Student: A proline in a helix of Immunity protein 7, from Actinomycetes, lies in the site this nanobody is modelled to cover.

The target sequence is: MFEYHGWVTIAATATGDDDAALLERLVERVHRSLQNATLLDLVDLRWSEGLPMLHLGGLDKHGGAITPQLLETFARVGELAPGSYGLLHIWDDQHPEHDNAFQVYRMARGQLTEQKDEHLSPTAPTVLDTYEL

The starting nanobody is: EVQLQASGGGLVQAGGSLRLSCAASRSSSILLLMGWYRQAPGKQRELVASILRSGRAYYPDSVKGRFAISRDNAENTVYLQMNSLKPEDTAVYYCNTLLSTGRSFWGQGTQVTVSS

Predicted complex (target, then binder):
Amino acid sequence: MFEYHGWVTIAATATGDDDAALLERLVERVHRSLQNATLLDLVDLRWSEGLPMLHLGGLDKHGGAITPQLLETFARVGELAPGSYGLLHIWDDQHPEHDNAFQVYRMARGQLTEQKDEHLSPTAPTVLDTYEL
Amino acid sequence: EVQLQASGGGLVQAGGSLRLSCAASRSSSILLLMGWYRQAPGKQRELVASILRSGRAYYPDSVKGRFAISRDNAENTVYLQMNSLKPEDTAVYYCNTLLSTGRSFWGQGTQVTVSS
């Protein structure tokens, strides 16, 4: 099982002072870069409440060539629009060390940082408490 | 700017092995992925292998089990061990890196030819 979920809000600056025309140009550049994301399933770039957002997501048998393209696609937004921020969660149950943990990539200030999510697992925990009526 | 120098290509008979290497110049940014792509005449460039700084490797089904990628983070060098080579592996092999900044860089390519 290979699964990924990501979102990024596209911005030129971290302060939120971006010119509307600049944002439209950045969104156009991002849109063009998405043409190379041929292995990805969900790739959704849209405006919500005046903010341009990219959503990524998919499910497959294994990562294979998808993971490098996914990371390149996500990282490219940070290069094109350095004020962008977001998260990408990757789960790969074939991972030799992290088969029940999300690998998290955080975008901030034009850079990706990698960390393991040690607190939340892809498998839902079992709730054993009896509900009292 | 990252410069990539690839070596180790050549001519080999089917069933043989080759080892490619690619050294990246120093960078102030982290080399998030290093990897190898190949392009045969008339075909699109395709991923052969990619490896994270952690050592986690990724392969398409066409080479899985036959090729092994590794990297030396101290030397900024990536290696591709290619075993059980087939004529359909004949291509120009390019090394590549993706920085944490989202920029990517490519080497000049090295020819691998597998005779039947």
């Amino acid at each position: 099982m290979f699964e990924y979920h990501g979102w990024v809000t596209i911005a030129a600056t971290a302060t939120g002072d971006d010119d509307a025309a600049l944002l439209e140009r950045l969104v156009e550049r991002v849109h063009r870069s998405l043409q190379n994301a041929t292995l990805l399933d969900l790739v959704d770039l849209r405006w919500s409440e005046g903010l341009p957002m990219l959503h990524l997501g998919g499910l497959d048998k294994h990562g294979g060539a998808i993971t490098p393209q996914l990371l390149e696609t996500f990282a490219r937004v940070g290069e094109l629009a350095p004020g962008s921020y977001g998260l990408l969660h990757i789960w790969d149950d074939q991972h030799p060390e992290h088969d029940n943990a999300f690998q998290v990539y955080r975008m901030a200030r034009g850079q990706l940082t990698e960390q393991k999510d040690e607190h939340l697992s892809p498998t839902a925990p079992t709730v054993l408490d009896t509900y009292e009526l | 700017e990252v410069q990539l120098q690839a070596s180790g290509g050549g001519l080999v008979q089917a069933g043989g092995s080759l080892r490619l290497s690619c050294a990246a110049s120093r960078s102030s940014s982290i080399l998030l992925l290093m990897g190898w792509y190949r392009q045969a005449p008339g075909k699109q460039r395709e991923l052969v292998a990619s490896i994270l700084r952690s050592g986690r490797a990724y392969y398409p089904d066409s080479v899985k089990g036959r090729f092994a990628i590794s990297r030396d983070n101290a030397e900024n060098t990536v290696y591709l061990q290619m075993n059980s080579l087939k004529p359909e592996d004949t291509a120009v092999y390019y090394c590549n890196t993706l920085l944490s900044t989202g920029r990517s860089f490519w080497g000049q390519g090295t020819q691998v030819t597998v005779s039947s």

Numbering each chain sequentially, with no antibody scheme, that proline is P68. What surrounds it?

Tutor: Every structure and outcome here is a prediction, and nothing is measured. The binder's L33, L47, S50 and Y58 gather around P68, while its L98 rests against target L71, E72 and A75. Binder R56 and R103 form salt bridges with target D92 and E79 respectively, and binder S100 shares a backbone hydrogen bond with target L112.

Student: What does R103->F do in the binder's CDR3?

Tutor: Predicted affinity falls. Phenylalanine still lies against target E79 but cannot form arginine's salt bridge. That loss probably outweighs a new contact between binder T101 and target Q111.

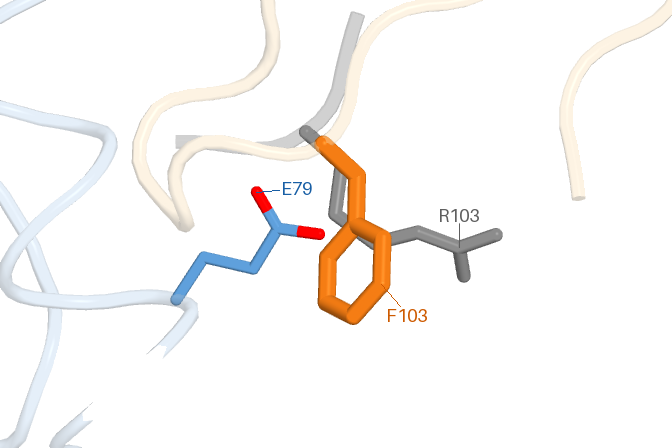
R103->F beside target E79, with the old side chain gray, the new one orange and target residues blue. In every panel, a dashed line is a polar contact in that particular model; some don't hold up in repeat predictions, and the text doesn't count them.

Student: And S100->N with G102->A, in the same loop?

Tutor: The pair is computed to be unfavorable. Asparagine keeps the backbone bond to target L112, and alanine settles against target A75, which glycine only grazes. Elsewhere, contacts shift both ways: binder L32 gains target L112, for instance, while binder Y58 loses P68. Neither mutation can be blamed alone.

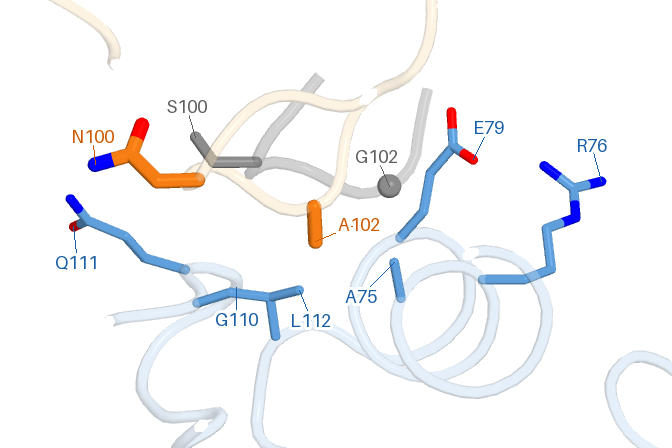
S100->N and G102->A with target A75, R76, E79, G110, Q111 and L112.

Student: How does Y59->R in CDR2 fare?

Tutor: It lowers predicted affinity. Tyrosine skims target G64 and A65, and arginine skims only G64, which explains little. Binder L33 also loses target L71, so the cost may be indirect.

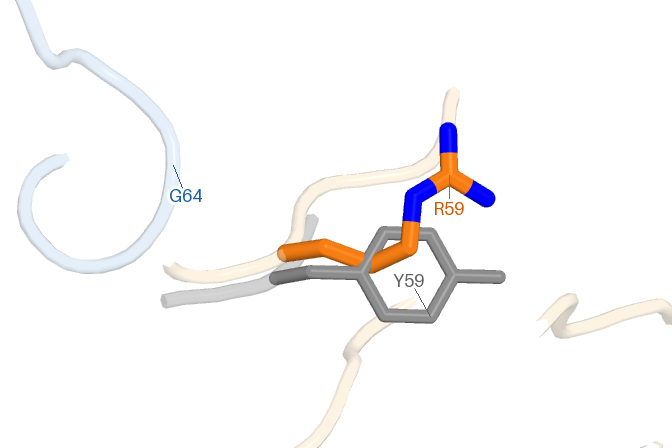
Y59->R near target G64.

Student: What about L98->E with R103->V in CDR3?

Tutor: Predicted affinity falls steeply, and the nanobody cannot be placed reliably. A carboxylate replacing leucine would face the target's nonpolar L71 and acidic E72, while valine gives up the salt bridge to target E79. Either could hurt.

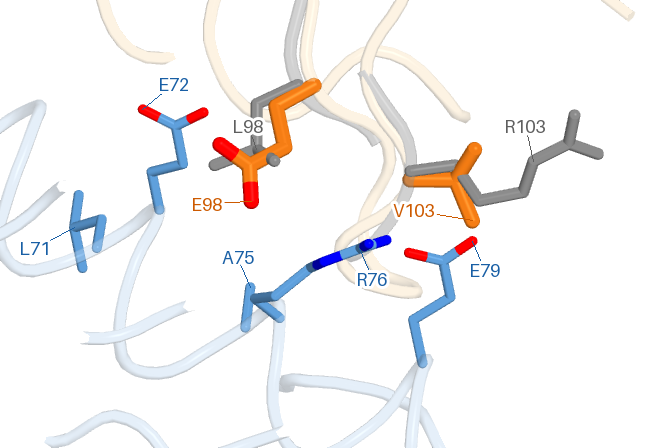
L98->E and R103->V laid onto the earlier design's pose, with target L71, E72, A75, R76 and E79.

Student: And L33->D in CDR1?

Tutor: That is computed to be strongly unfavorable, with no dependable arrangement of the complex. Leucine covers target P68 and L71, and burying a charge against those nonpolar side chains is probably costly.

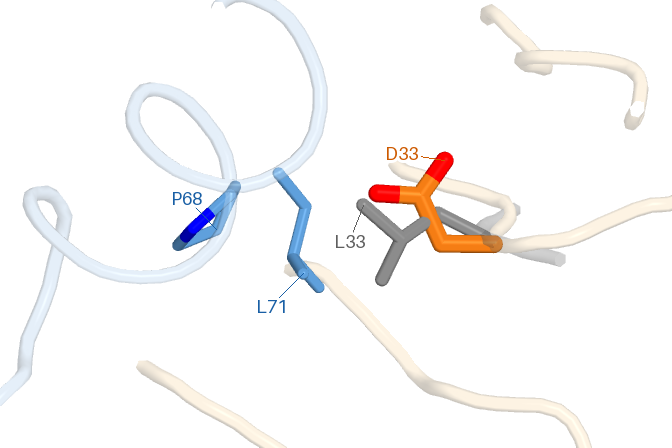
L33->D laid onto the earlier design's pose, with target P68 and L71.

Student: What happens with G102->F in CDR3?

Tutor: Predicted affinity rises, and this design replaces the start as the incumbent. Glycine only brushes target A75, R76 and E79. The ring reaches the target's helical A75, G78 and E79, along with its M107, G110, Q111 and L112. It seems to fill a vacant hollow between helix and strands, burying nonpolar surface. Among other shifts, binder L32 gains target L112 and binder S54 forms a hydrogen bond with target H95.

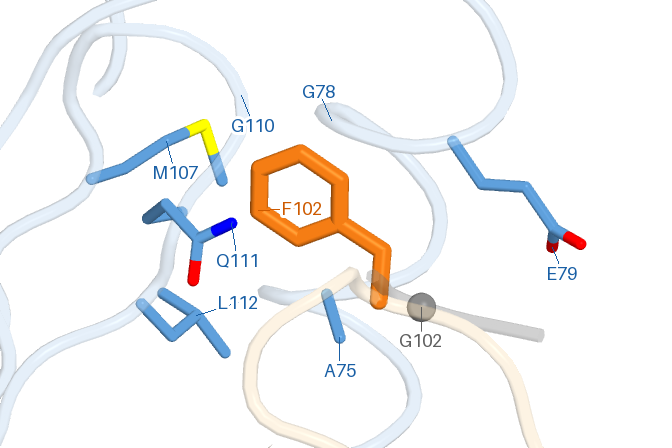
G102->F among target A75, G78, E79, M107, G110, Q111 and L112.

Student: With F102 carried forward, what do Y59->L and L98->F do together?

Tutor: They bring a large fall in predicted affinity and leave the binding mode unresolved. Binder Y59 hardly reaches the target, whereas L98 sits against target L71 and A75. A ring may crowd that helix, though the pair does not isolate the cause.

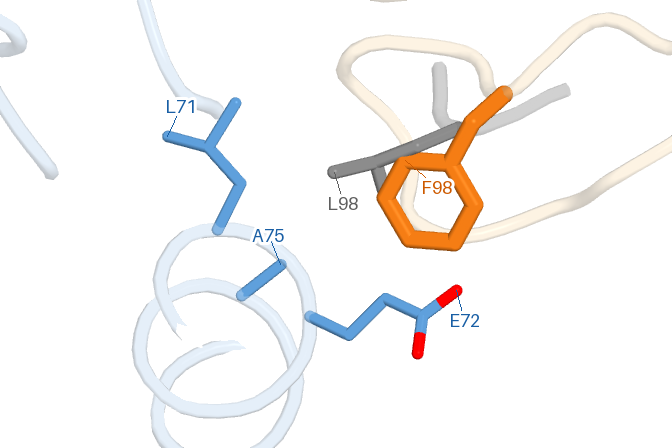
L98->F with target L71, E72 and A75.

Student: How about L33->W?

Tutor: It is computed to be highly unfavorable. Leucine's fit against target P68 and L71 gives way to a complex too uncertain to read. Since aspartate also fares badly, this position appears to need both nonpolar character and moderate size.

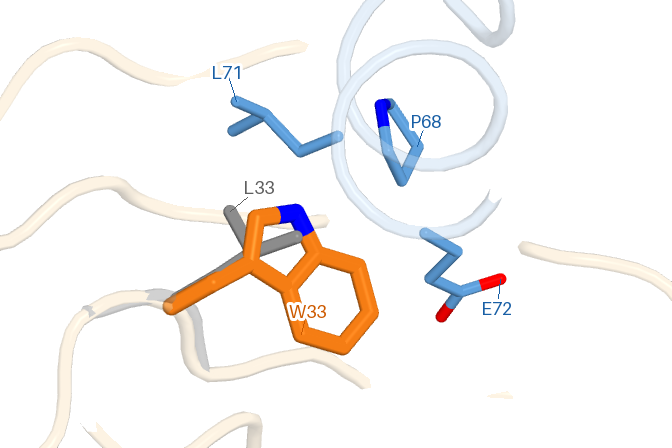
L33->W laid onto the earlier design's pose, with target P68, L71 and E72.

Student: And its neighbor, L32->Y?

Tutor: Predicted affinity drops sharply. Leucine lies against L112 and E114 on a target strand. Tyrosine may be too bulky there, but no trustworthy placement emerges to confirm that.

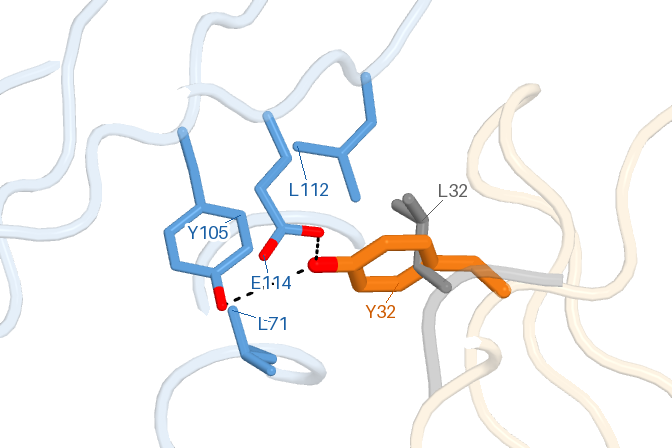
L32->Y with target L71, Y105, L112 and E114.

Student: What does S50->R in CDR2 give?

Tutor: A design computed to be far less favorable than the incumbent. The small serine sits directly against target P68, where a long, charged arginine probably has no room. The variant has no credible docking from which to read new contacts.

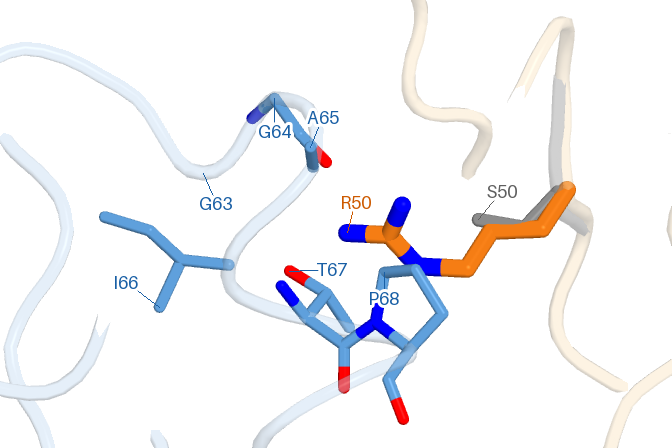
S50->R laid onto the earlier design's pose, with target G63, G64, A65, I66, T67 and P68.

Student: What about R53->E in CDR2 with S100->N?

Tutor: The pair is computed to be favorable, and both join F102 in the new incumbent. Binder R53 has a salt bridge to target E114, while glutamate makes no lasting contact. Asparagine keeps the backbone bond to target L112 but lacks serine's hydrogen bond to target Q111. Binder Y58 regains P68, though other contacts slip, including binder L33 with target L71. The contacts do not explain the gain, and neither mutation earns sole credit.

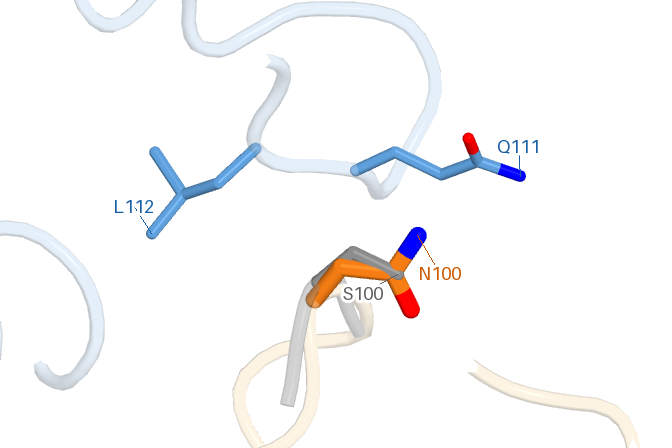
S100->N beside target Q111 and L112.

Student: On that incumbent, how do S50->L and S54->E fare in CDR2?

Tutor: Predicted affinity falls a long way. Leucine touches target P68 as serine does, and position 54 trades a faint contact with target E114 for one with H95. However, binder L47 loses target A65 and P68, and binder L98 loses target L71. The larger residue at 50 may wedge the surfaces apart, but this design cannot separate the mutations.

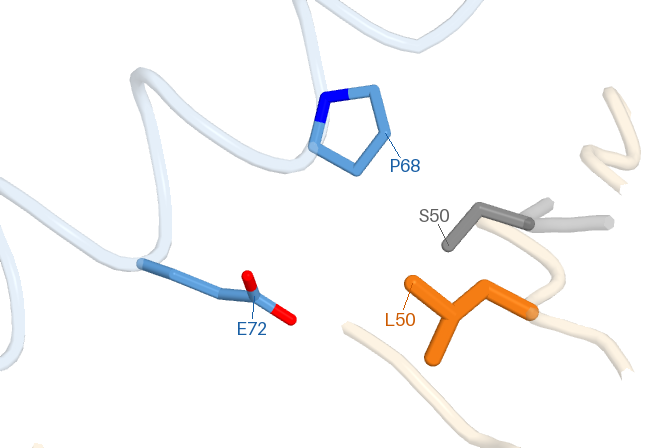
S50->L with target P68 and E72.

Student: And S54->N?

Tutor: Predicted affinity is essentially unchanged, so the incumbent stays. Asparagine forms a hydrogen bond with target E114, which serine scarcely reaches, while binder R56 loses target P96. A hydrogen bond at the rim may gain little because it replaces bonds to water.

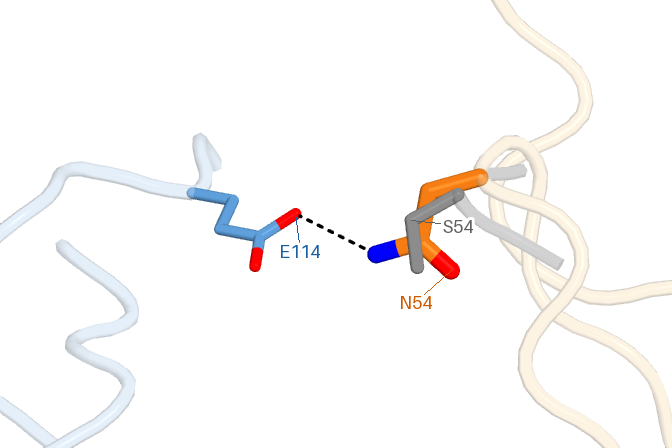
S54->N beside target E114.

Student: What does N100->F do?

Tutor: It is computed to be very unfavorable. The backbone bond to target L112 survives, and the ring adds contact with that leucine. Yet binder L32 loses L112 and binder L98 loses target L71, suggesting that the ring displaces existing packing.

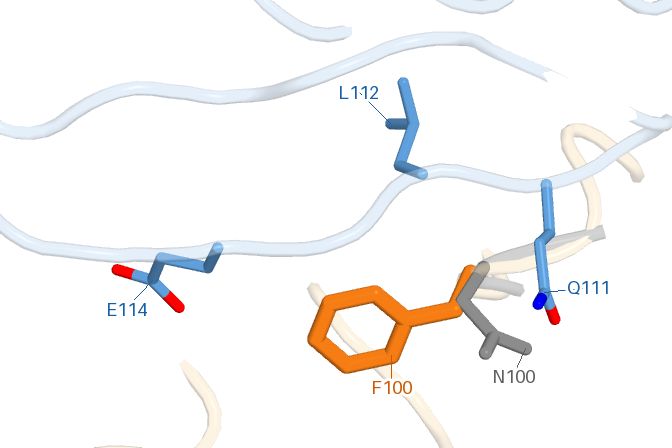
N100->F with target Q111, L112 and E114.

Student: And S50->L by itself?

Tutor: Predicted affinity falls heavily. Serine fits against target P68, whereas the leucine variant finds no convincing position. This mutation is therefore damaging without S54->E, and together with the arginine result it suggests a tight space.

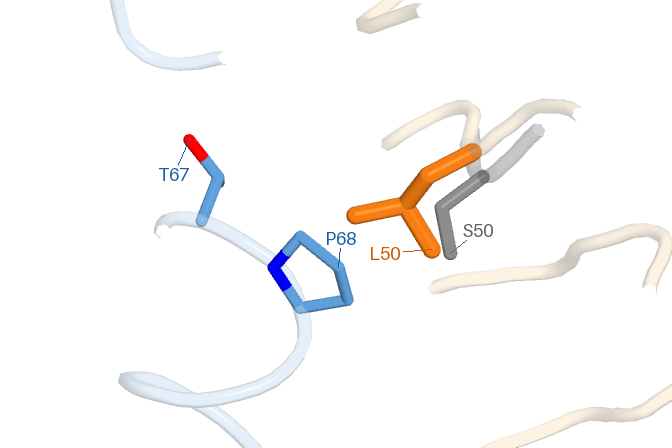
S50->L with target T67 and P68.

Student: Which design comes out best overall?

Tutor: The one carrying R53->E, S100->N and G102->F. It is computed to be far more favorable than the start, with moderate confidence in its interface.

Its sequence is: EVQLQASGGGLVQAGGSLRLSCAASRSSSILLLMGWYRQAPGKQRELVASILESGRAYYPDSVKGRFAISRDNAENTVYLQMNSLKPEDTAVYYCNTLLNTFRSFWGQGTQVTVSS

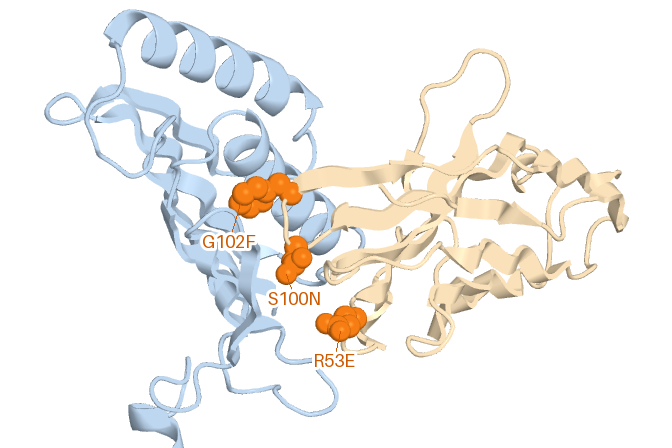
The whole final complex, with the target pale blue, the binder pale orange and the side chains from R53->E, S100->N and G102->F as orange spheres.

Student: So what does this target want from a binder?

Tutor: The predictions favor nonpolar side chains sized to their spaces. Binder F102 spans the target's helix and strands from A75 to L112. Leucines suit binder positions 32, 33 and 98, facing target L112, P68 and the L71 to A75 stretch respectively. Binder L47, Y58 and a small S50 complete the enclosure of P68.

The favored design also has polar links: binder R56 pairs with target D92, binder Y37 hydrogen-bonds to target E72, and a compact polar residue at binder position 100 keeps its backbone bonded to target L112.

The predictions argue against charge or a large ring at binder position 33, bulk at 50, and aromatics at 32 or 100. They also disfavor R103->F and Y59->R on the starting design and, from paired mutations only, replacing L98. An added contact seems worth little when it unseats the leucines around it.